# Mutating a minibinder against heat shock protein 15

A glutamine on a helix of heat shock protein 15 sat in the middle of this binding site, with a small hydrophobic patch beside it and arginines on the flanking loops. Its partner was a helical minibinder of 64 residues. All structures, and every gain or loss in binding, were computed and not checked by experiment.

Target sequence: MKNNMDAKNQGLAKIRLDKWLWAARFYRTRTLAKQAIESGRVHYGGSRVKTSKEISVGDELTIRQGSATAMTEKTVLVEALTAQRGNATAAEVLYSETKESEERRAYYAEQRKLANLARPDNKPNKKERRDLQRFKSSQD

Starting binder: NSEKYMKRYLELLRKEIKEAIKMVKEDPDNRDMTFADFMELVELSKEQAALELKEEIEAEEANQ

Computed backbone of the complex, before any changes:
């Protein structure tokens, strides 16, 4: 077995945030990534940054994606750096979502689903009625 | 004074779209940009103009 230097993306100590977002497939082009940073969709350690910002392995990013009506937010830990944009599988090894972020997205998605079911003109199916009853019971 | 802020928003938006178009034209990595990609860029430009207006309003209020 050879040394595990390839797991550290040999030669890369830091990379521009806009290039990394593109390489990790958060944005289809670098121009989109640059504009997303400038428009406040991407935070580094909880704060907005300039497009010139460089990041390293271990840094924490919060990334908002989607339309104004369907925005999602992920907080990810940078796991690897690359200057190349590979396929979706290669992109997934570049970061991991924090447990808190995963739980918050799941909670918000469930709250939105249940709020839609509670609308007066909505007719939920049998499973959705059961889920709604469990949700109401757990509020106590 | 909503008319004042709407006029200012439109000024900021015009500036941001002009800069976005410039970035597309000047960056060779963007030569394969689709229409859908450009429309996303326009949406981001609207968000930036709104953020800039919010920051200007907050700065005015802090000076009072």
């Amino acid at each position: 077995m050879k040394n595990n230097m390839d797991a550290k993306n040999q030669g890369l100590a830091k990379i521009r945030l806009d290039k990394w977002l593109w390489a990790a497939r958060f944005y289809r082009t670098r121009t989109l990534a640059k504009q997303a940073i400038e428009s406040g969709r991407v935070h580094y350690g909880g704060s907005r940054v300039k497009t010139s910002k460089e990041i390293s392995v271990g840094d924490e990013l919060t990334i908002r994606q989607g339309s104004a009506t369907a925005m999602t937010e992920k907080t990810v830990l940078v796991e690897a750096l690359t200057a190349q944009r590979g396929n979706a599988t290669a992109a997934e090894v570049l970061y991991s979502e924090t447990k808190e972020s995963e739980e918050r997205r799941a909670y918000y998605a469930e709250q939105r689903k249940l709020a839609n079911l509670a609308r007066p003109d909505n007719k939920p199916n049998k499973k959705e009625r059961r889920d709604l009853q469990r949700f109401k019971s757990s509020q106590d | 004074n909503s008319e004042k802020y709407m006029k200012r928003y439109l000024e900021l938006l015009r500036k941001e779209i002009k800069e976005a178009i410039k970035m597309v034209k000047e960056d060779p990595d963007n030569r394969d940009m689709t229409f859908a990609d450009f429309m996303e860029l326009v949406e981001l430009s609207k968000e930036q103009a709104a953020l800039e207006l919010k920051e200007e309003i907050e700065a005015e209020e802090a000076n009072q």

In the starting model, the binder's second helix lay across that glutamine, Gln35. Binder Leu41 and Leu44 covered the middle of the site, while Asp37, Glu47 and Glu55 formed salt bridges with target Arg28, Arg41 and Arg48, respectively. All mutations below were in the binder. Each variant was built on and compared with the reference, meaning the best design up to that point.

## Asp27 to Gly

Asp27, in the loop between the binder's helices, only grazed target Thr31. Replacing it with Gly was strongly disfavored by the calculation, and the starting design remained the reference. The variant had no reliable binding pose. So faint a contact hardly explained the loss, but glycine allows many more backbone conformations and may have loosened the loop.

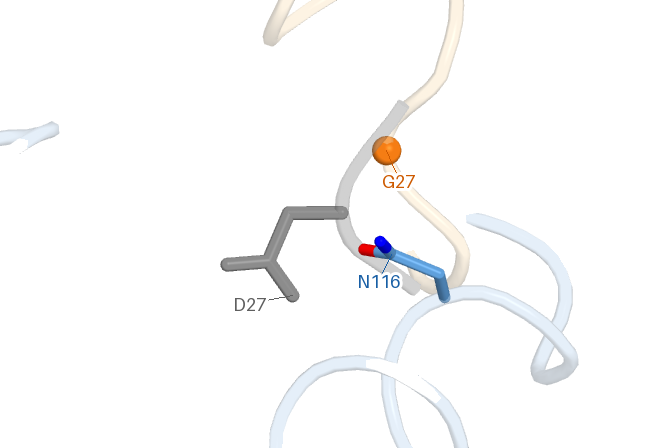
Asp27 to Gly with target Asn116, the old binder overlaid on the new pose, showing the old side chain in gray, the new one in orange and the target residue in blue. Throughout, dashed lines are the polar contacts of just the one model drawn; the text goes by what most predictions agree on, which may be fewer bonds.

## Asp29 to Glu

Binder Asp29, in the same loop, had no consistent contact with the target. The Glu variant scored far above the reference and replaced it. Glu29 lightly brushed target Trp22 and Arg30. An extra methylene may have brought the negative charge nearer that arginine, although these contacts were too slight to account for so large a gain.

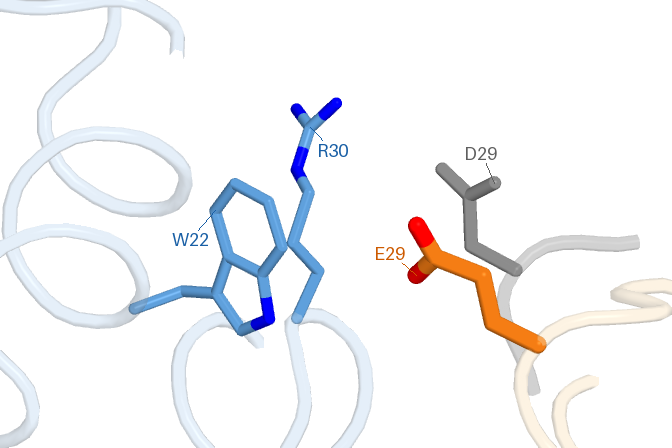
Asp29 to Glu, with target Trp22 and Arg30.

## Leu44 to Ile

Leu44, on the binder's second helix, rested against target Gln35, Ala36 and Arg41. Mutation to Ile was predicted to diminish binding sharply, so Leu stayed. No dependable pose emerged. Isoleucine has the same atoms as leucine but branches next to the backbone, which suggests that shape mattered here as well as hydrophobicity.

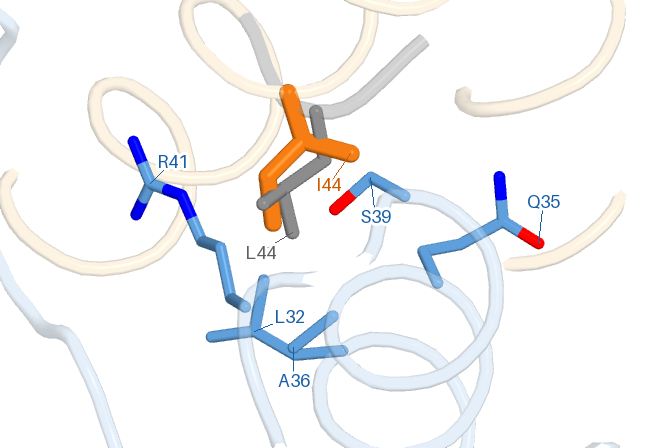
Leu44 to Ile, with target Leu32, Gln35, Ala36, Ser39 and Arg41.

## Ser45 to Lys

Binder Ser45 made only marginal contact with target Gln35. Lys was favored by the calculation and joined Glu29 in the reference. It hydrogen-bonded to Gln35 and lay against it, so its longer reach and polar tip probably helped. Nearby, target Thr31 traded packing against binder Met23 for packing against binder Asn30.

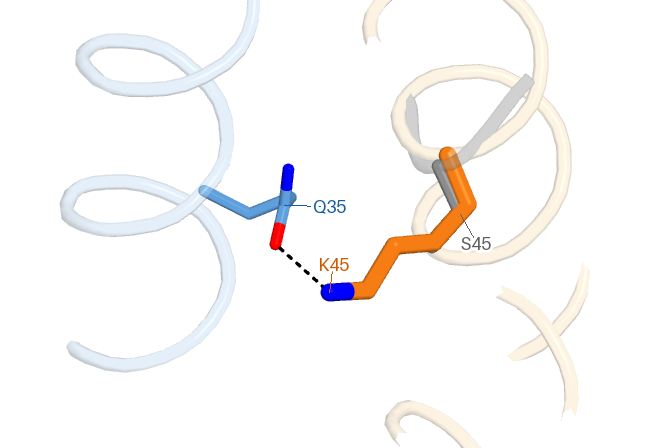
Ser45 to Lys, with target Gln35.

## Asp37 to Leu

Binder Asp37 formed a salt bridge with target Arg28 and pressed against both that arginine and Leu32. The Leu variant scored far below the reference and was dropped. It could not be placed confidently on the target. Leucine might have suited the neighboring hydrophobic surface, but it offered Arg28 no countercharge, which was the likely problem.

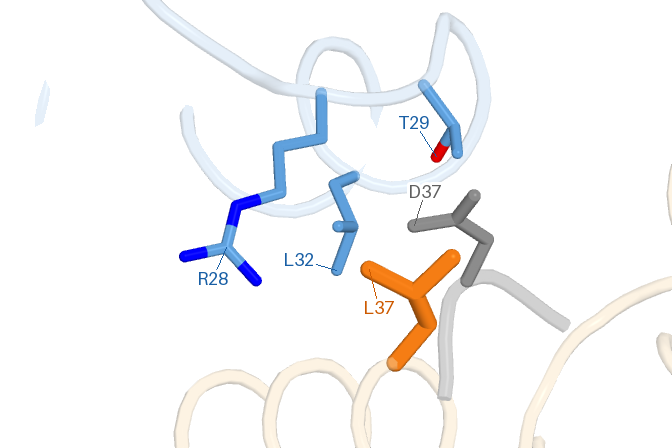
Asp37 to Leu, with target Arg28, Thr29 and Leu32.

## Asn30 to His

From the binder's loop, Asn30 touched target Thr31 and hydrogen-bonded to it. His was disfavored by the calculation, and Asn was retained. The histidine kept both interactions, so the contacts did not explain the difference. Its larger, rigid ring may have fitted less comfortably than the amide.

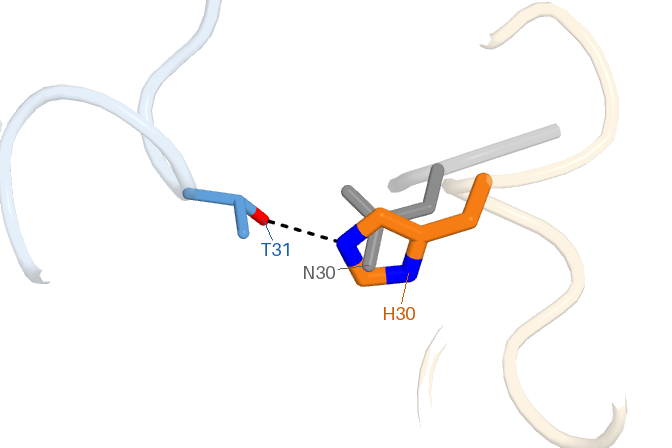
Asn30 to His, with target Thr31.

## Ala36 to Leu

Ala36 sat on the binder's second helix without a steady partner on the target. With Leu there, the variant scored about level with the reference, which stayed unchanged. Leucine found no lasting contact either, so the added hydrophobic surface presumably went unused.

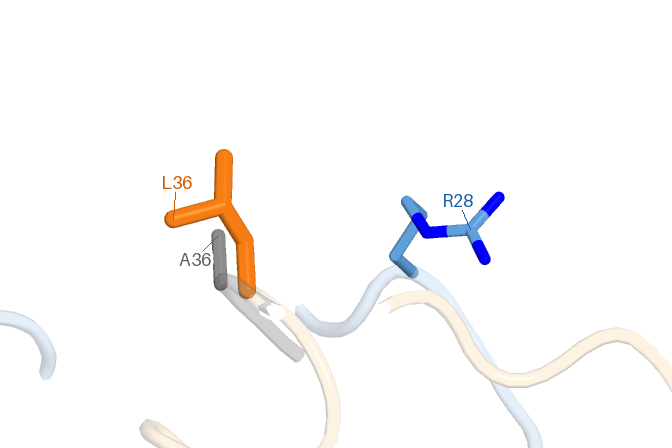
Ala36 to Leu, with target Arg28.

## Lys45 to Tyr

Binder Lys45 lay along target Gln35 and shared a hydrogen bond with it. Tyr was predicted to diminish binding greatly and was not kept. The ring still leaned on Gln35, and binder Leu41 gained contact with target Thr31, but the hydrogen bond was gone. A bulky, stiff side chain probably could not aim its polar group at the glutamine.

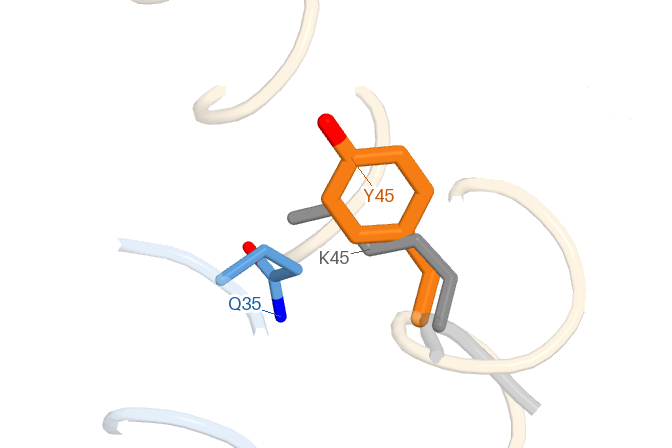
Lys45 to Tyr, with target Gln35.

## Val24 to Phe, Gln48 to Lys, Glu55 to Asp and Ala62 to Glu

Four binder residues changed together. Val24 and Ala62 had no stable target contacts, Gln48 hydrogen-bonded to target Gln35 and touched Ser39, and Glu55 paired with target Arg48. The combination was predicted to boost binding, and all four mutations entered the reference.

Binder Lys48 gave up the bond to Gln35, formed a salt bridge with target Glu38 and lay against both Glu38 and Ser39. Asp55 preserved the pairing with target Arg48, while Phe24 and Glu62 made no steady contacts. Binder Asp32 also gained a backbone hydrogen bond with target Arg28. The new charge pair was a plausible contributor, but no mutation was tested alone, so none could take the credit.

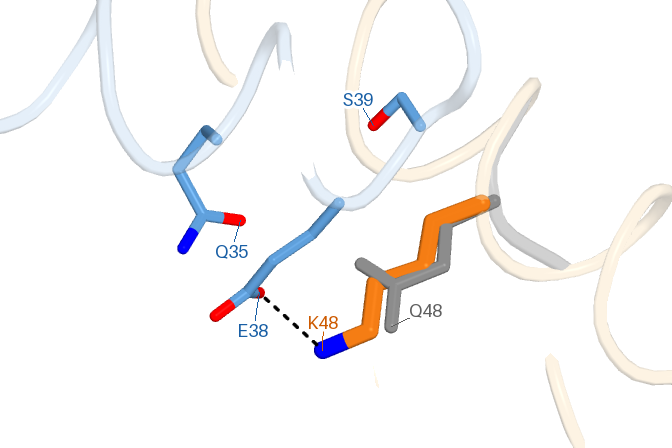
Gln48 to Lys, with target Gln35, Glu38 and Ser39.

## Leu51 to Arg

Binder Leu51 leaned against target Arg48. The Arg variant scored below the reference and was set aside. Arg51 kept that contact and added a hydrogen bond to the backbone of target Ser39, but it brought its positive charge close to that of Arg48. Binder Leu44 also lost its packing with Ser39. Repulsion and poorer packing likely outweighed the new bond.

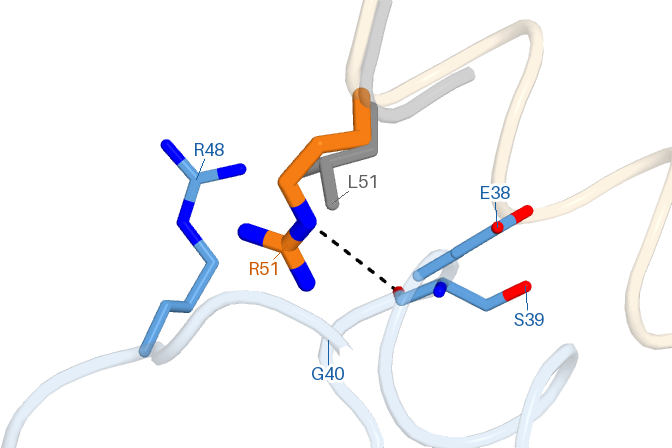
Leu51 to Arg, with target Glu38, Ser39, Gly40 and Arg48.

## Leu41 to Val

In the reference, binder Leu41 sat against target Gln35. Shortening it to Val was disfavored by the calculation, so Leu remained. Valine still reached Gln35, but target Arg28 lost its backbone hydrogen bond with binder Asp32 and its packing with binder Asp37. The smaller, beta-branched residue may have altered how the helix settled, with effects beyond its own position.

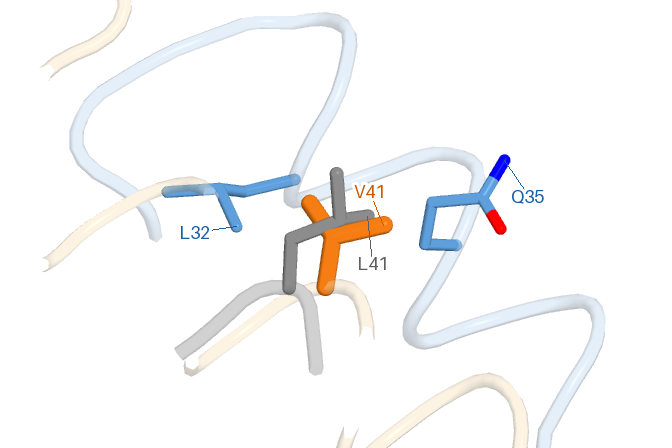
Leu41 to Val, with target Leu32 and Gln35.

## Lys45 to Ser

This mutation restored the starting residue in place of binder Lys45, which still touched and hydrogen-bonded to target Gln35. Predicted binding was essentially unchanged, and the reference kept Lys. Serine now made the hydrogen bond itself, while binder Met33 gained contact with target Thr31 and binder Leu41 with target Leu32. Lysine's earlier advantage apparently depended on the surrounding sequence, and bonding to Gln35 may have mattered more than length or charge.

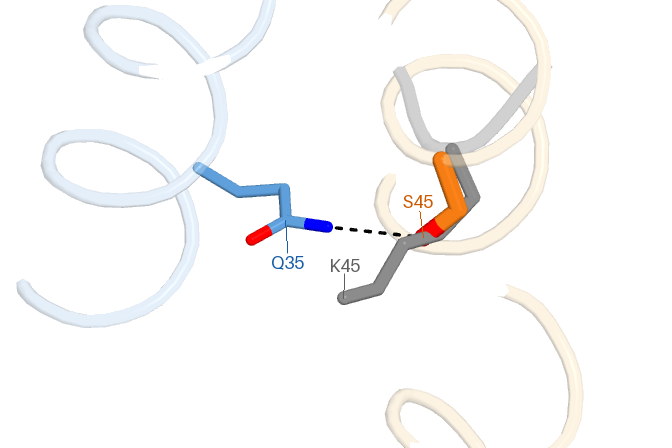
Lys45 to Ser, with target Gln35.

## Glu40 to Val

Binder Glu40 rested on target Leu32 and had no salt bridge across the interface. The Val variant scored about the same as the reference and was not adopted. Valine maintained the contact, and binder Leu41 also came against Leu32. The glutamate had probably been contributing through its carbon chain, which valine could replace.

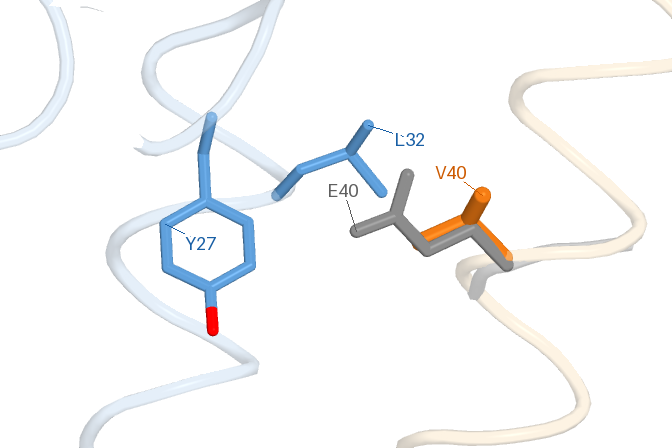
Glu40 to Val, with target Tyr27 and Leu32.

## Glu40 to Ile

The same binder glutamate, lying against target Leu32, was next changed to Ile. The calculation had no clear preference, so Glu stayed. Isoleucine also touched Leu32 but found no additional partner. Together with the Val result, this suggested a tolerant position where extra hydrophobicity bought little.

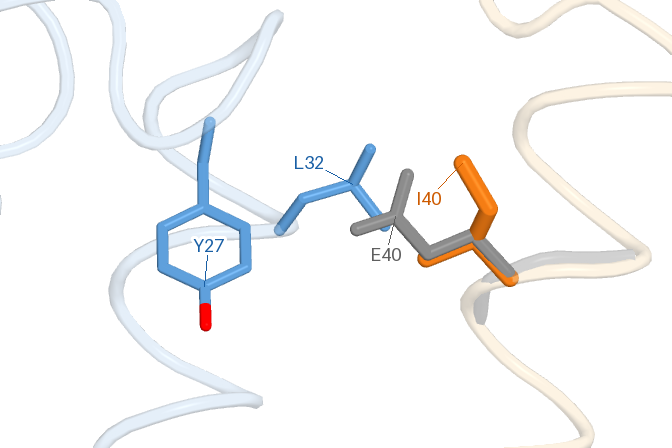
Glu40 to Ile, with target Tyr27 and Leu32.

## Met33 to Tyr

Met33, in the binder's loop, skimmed target Arg28 and Thr31. Tyr was heavily disfavored by the calculation and was discarded. It retained only a glancing contact with Arg28. That small change at the interface did not explain the size of the loss, though the loop may have accommodated a flexible methionine better than an aromatic ring.

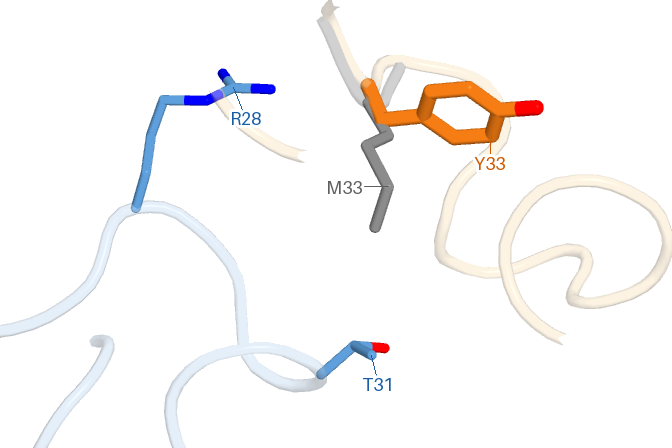
Met33 to Tyr, with target Arg28 and Thr31.

## Asn30 to Glu, Glu47 to Tyr, Lys48 to Gln and Leu51 to Thr

Each of these binder residues had a partner. Asn30 hydrogen-bonded to target Thr31, Glu47 and Lys48 formed salt bridges with target Arg41 and Glu38, respectively, and Leu51 touched target Arg48. The combined variant scored far below the reference, and none of its mutations was carried forward. The model gave no trustworthy arrangement of the complex. Removing the charges behind both salt bridges was a likely cause, but the individual effects could not be separated.

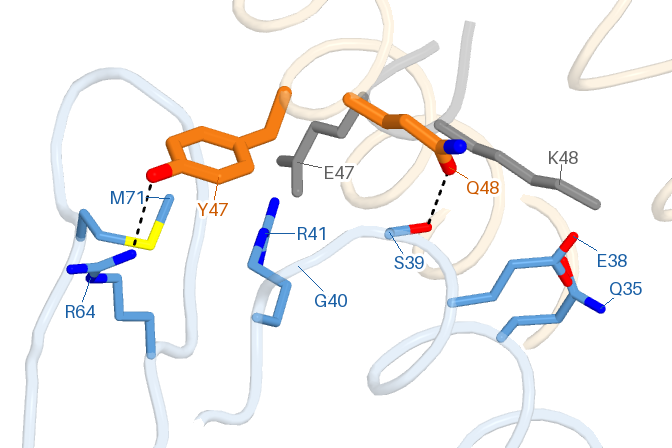
Glu47 to Tyr and Lys48 to Gln, with target Gln35, Glu38, Ser39, Gly40, Arg41, Arg64 and Met71.

## Ala20 to Met, Leu44 to Phe, Lys45 to Gln and Glu47 to Asp

Binder Ala20 had no regular target contact, whereas Leu44 nestled among target Gln35, Ala36, Ser39 and Arg41, with a backbone hydrogen bond to Ser39. Binder Lys45 bonded to target Gln35, and Glu47 paired with target Arg41. Together, the mutations were predicted to diminish binding severely, and the reference stood.

Much of the local interface survived. Phe44 touched the same residues plus target Leu32, though without the backbone bond. Gln45 kept its hydrogen bond, Asp47 kept the salt bridge while its packing moved to target Ser39, and Met20 made no steady contact. Binder Lys48 even gained a bond to target Gln35. However, binder Asn30 lost hold of target Thr31, and binder Glu40 came away from Leu32. The larger ring and shorter acid may have shifted the binder, although no single mutation could be blamed.

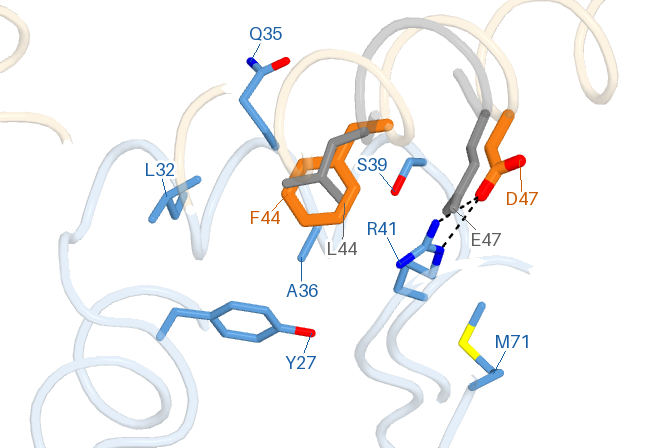
Leu44 to Phe and Glu47 to Asp, with target Tyr27, Leu32, Gln35, Ala36, Ser39, Arg41 and Met71.

## Leu44 to Tyr

Here binder Leu44, seated against target Gln35, Ala36, Ser39 and Arg41, was mutated alone. The Tyr variant scored far below the reference and was rejected. It lacked a convincing pose, probably because the long ring and its hydroxyl did not fit the space leucine had filled. The Ile and Phe-containing variants were also consistent with a strict shape requirement.

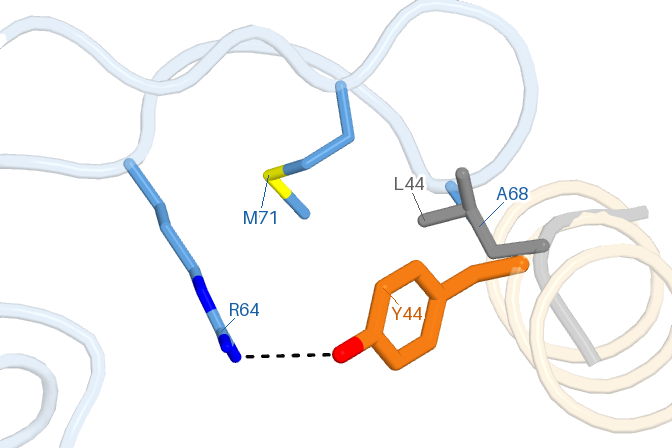
Leu44 to Tyr, with the old binder overlaid on the new pose and target Arg64, Ala68 and Met71 drawn.

## Glu47 to Asn

Binder Glu47 lay alongside target Arg41 and formed a salt bridge with it. Asn was strongly disfavored by the calculation, so Glu was kept. No binding mode could be assigned with confidence. Being both shorter and neutral, asparagine probably sacrificed the packing along with the charge pair.

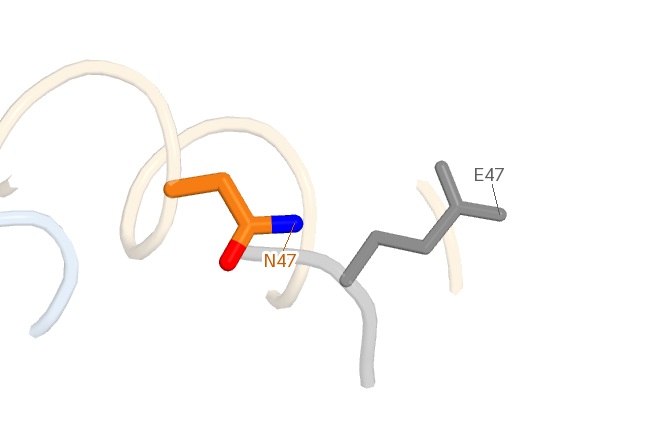
Glu47 to Asn, with the old binder overlaid on the new pose.

## The resulting design and what the target wanted

The best design overall was the reference established by Val24 to Phe, Gln48 to Lys, Glu55 to Asp and Ala62 to Glu, on top of Asp29 to Glu and Ser45 to Lys. It scored far above the start, and its interface was predicted with confidence.

Final binder: NSEKYMKRYLELLRKEIKEAIKMFKEDPENRDMTFADFMELVELKKEKAALELKDEIEAEEENQ

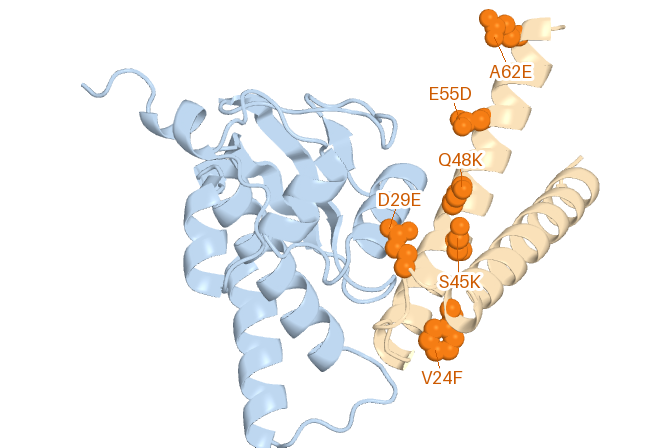
The final complex, with the target in pale blue, the binder in pale orange and side chains that differ from the start as orange spheres.

The predictions favored a binder helix with leucines at the center of its contact face: Leu44 among target Gln35, Ala36, Ser39 and Arg41, and Leu41 against Gln35. Binder position 45 did best with a side chain that hydrogen-bonded to Gln35, and either Lys or Ser served in the final background. Position 40 accepted Glu, Val or Ile against target Leu32.

Around that center, the calculation preferred complementary charges. The clearest cases were binder Asp37 opposite target Arg28 and binder Glu47 opposite target Arg41. Binder Lys48 with target Glu38 and binder Asp55 with target Arg48 fitted the pattern, though neither was tested alone. In the binder's loop, the preferred residues were Asp27, Glu29, Met33 and Asn30, the last bonded to target Thr31.

The changes to avoid, according to the predictions, were beta-branched residues at binder positions 41 and 44, aromatic rings at 33, 44 and 45, His at 30, Gly at 27, loss of the acid at 37 or 47, and a positive charge at 51 beside target Arg48.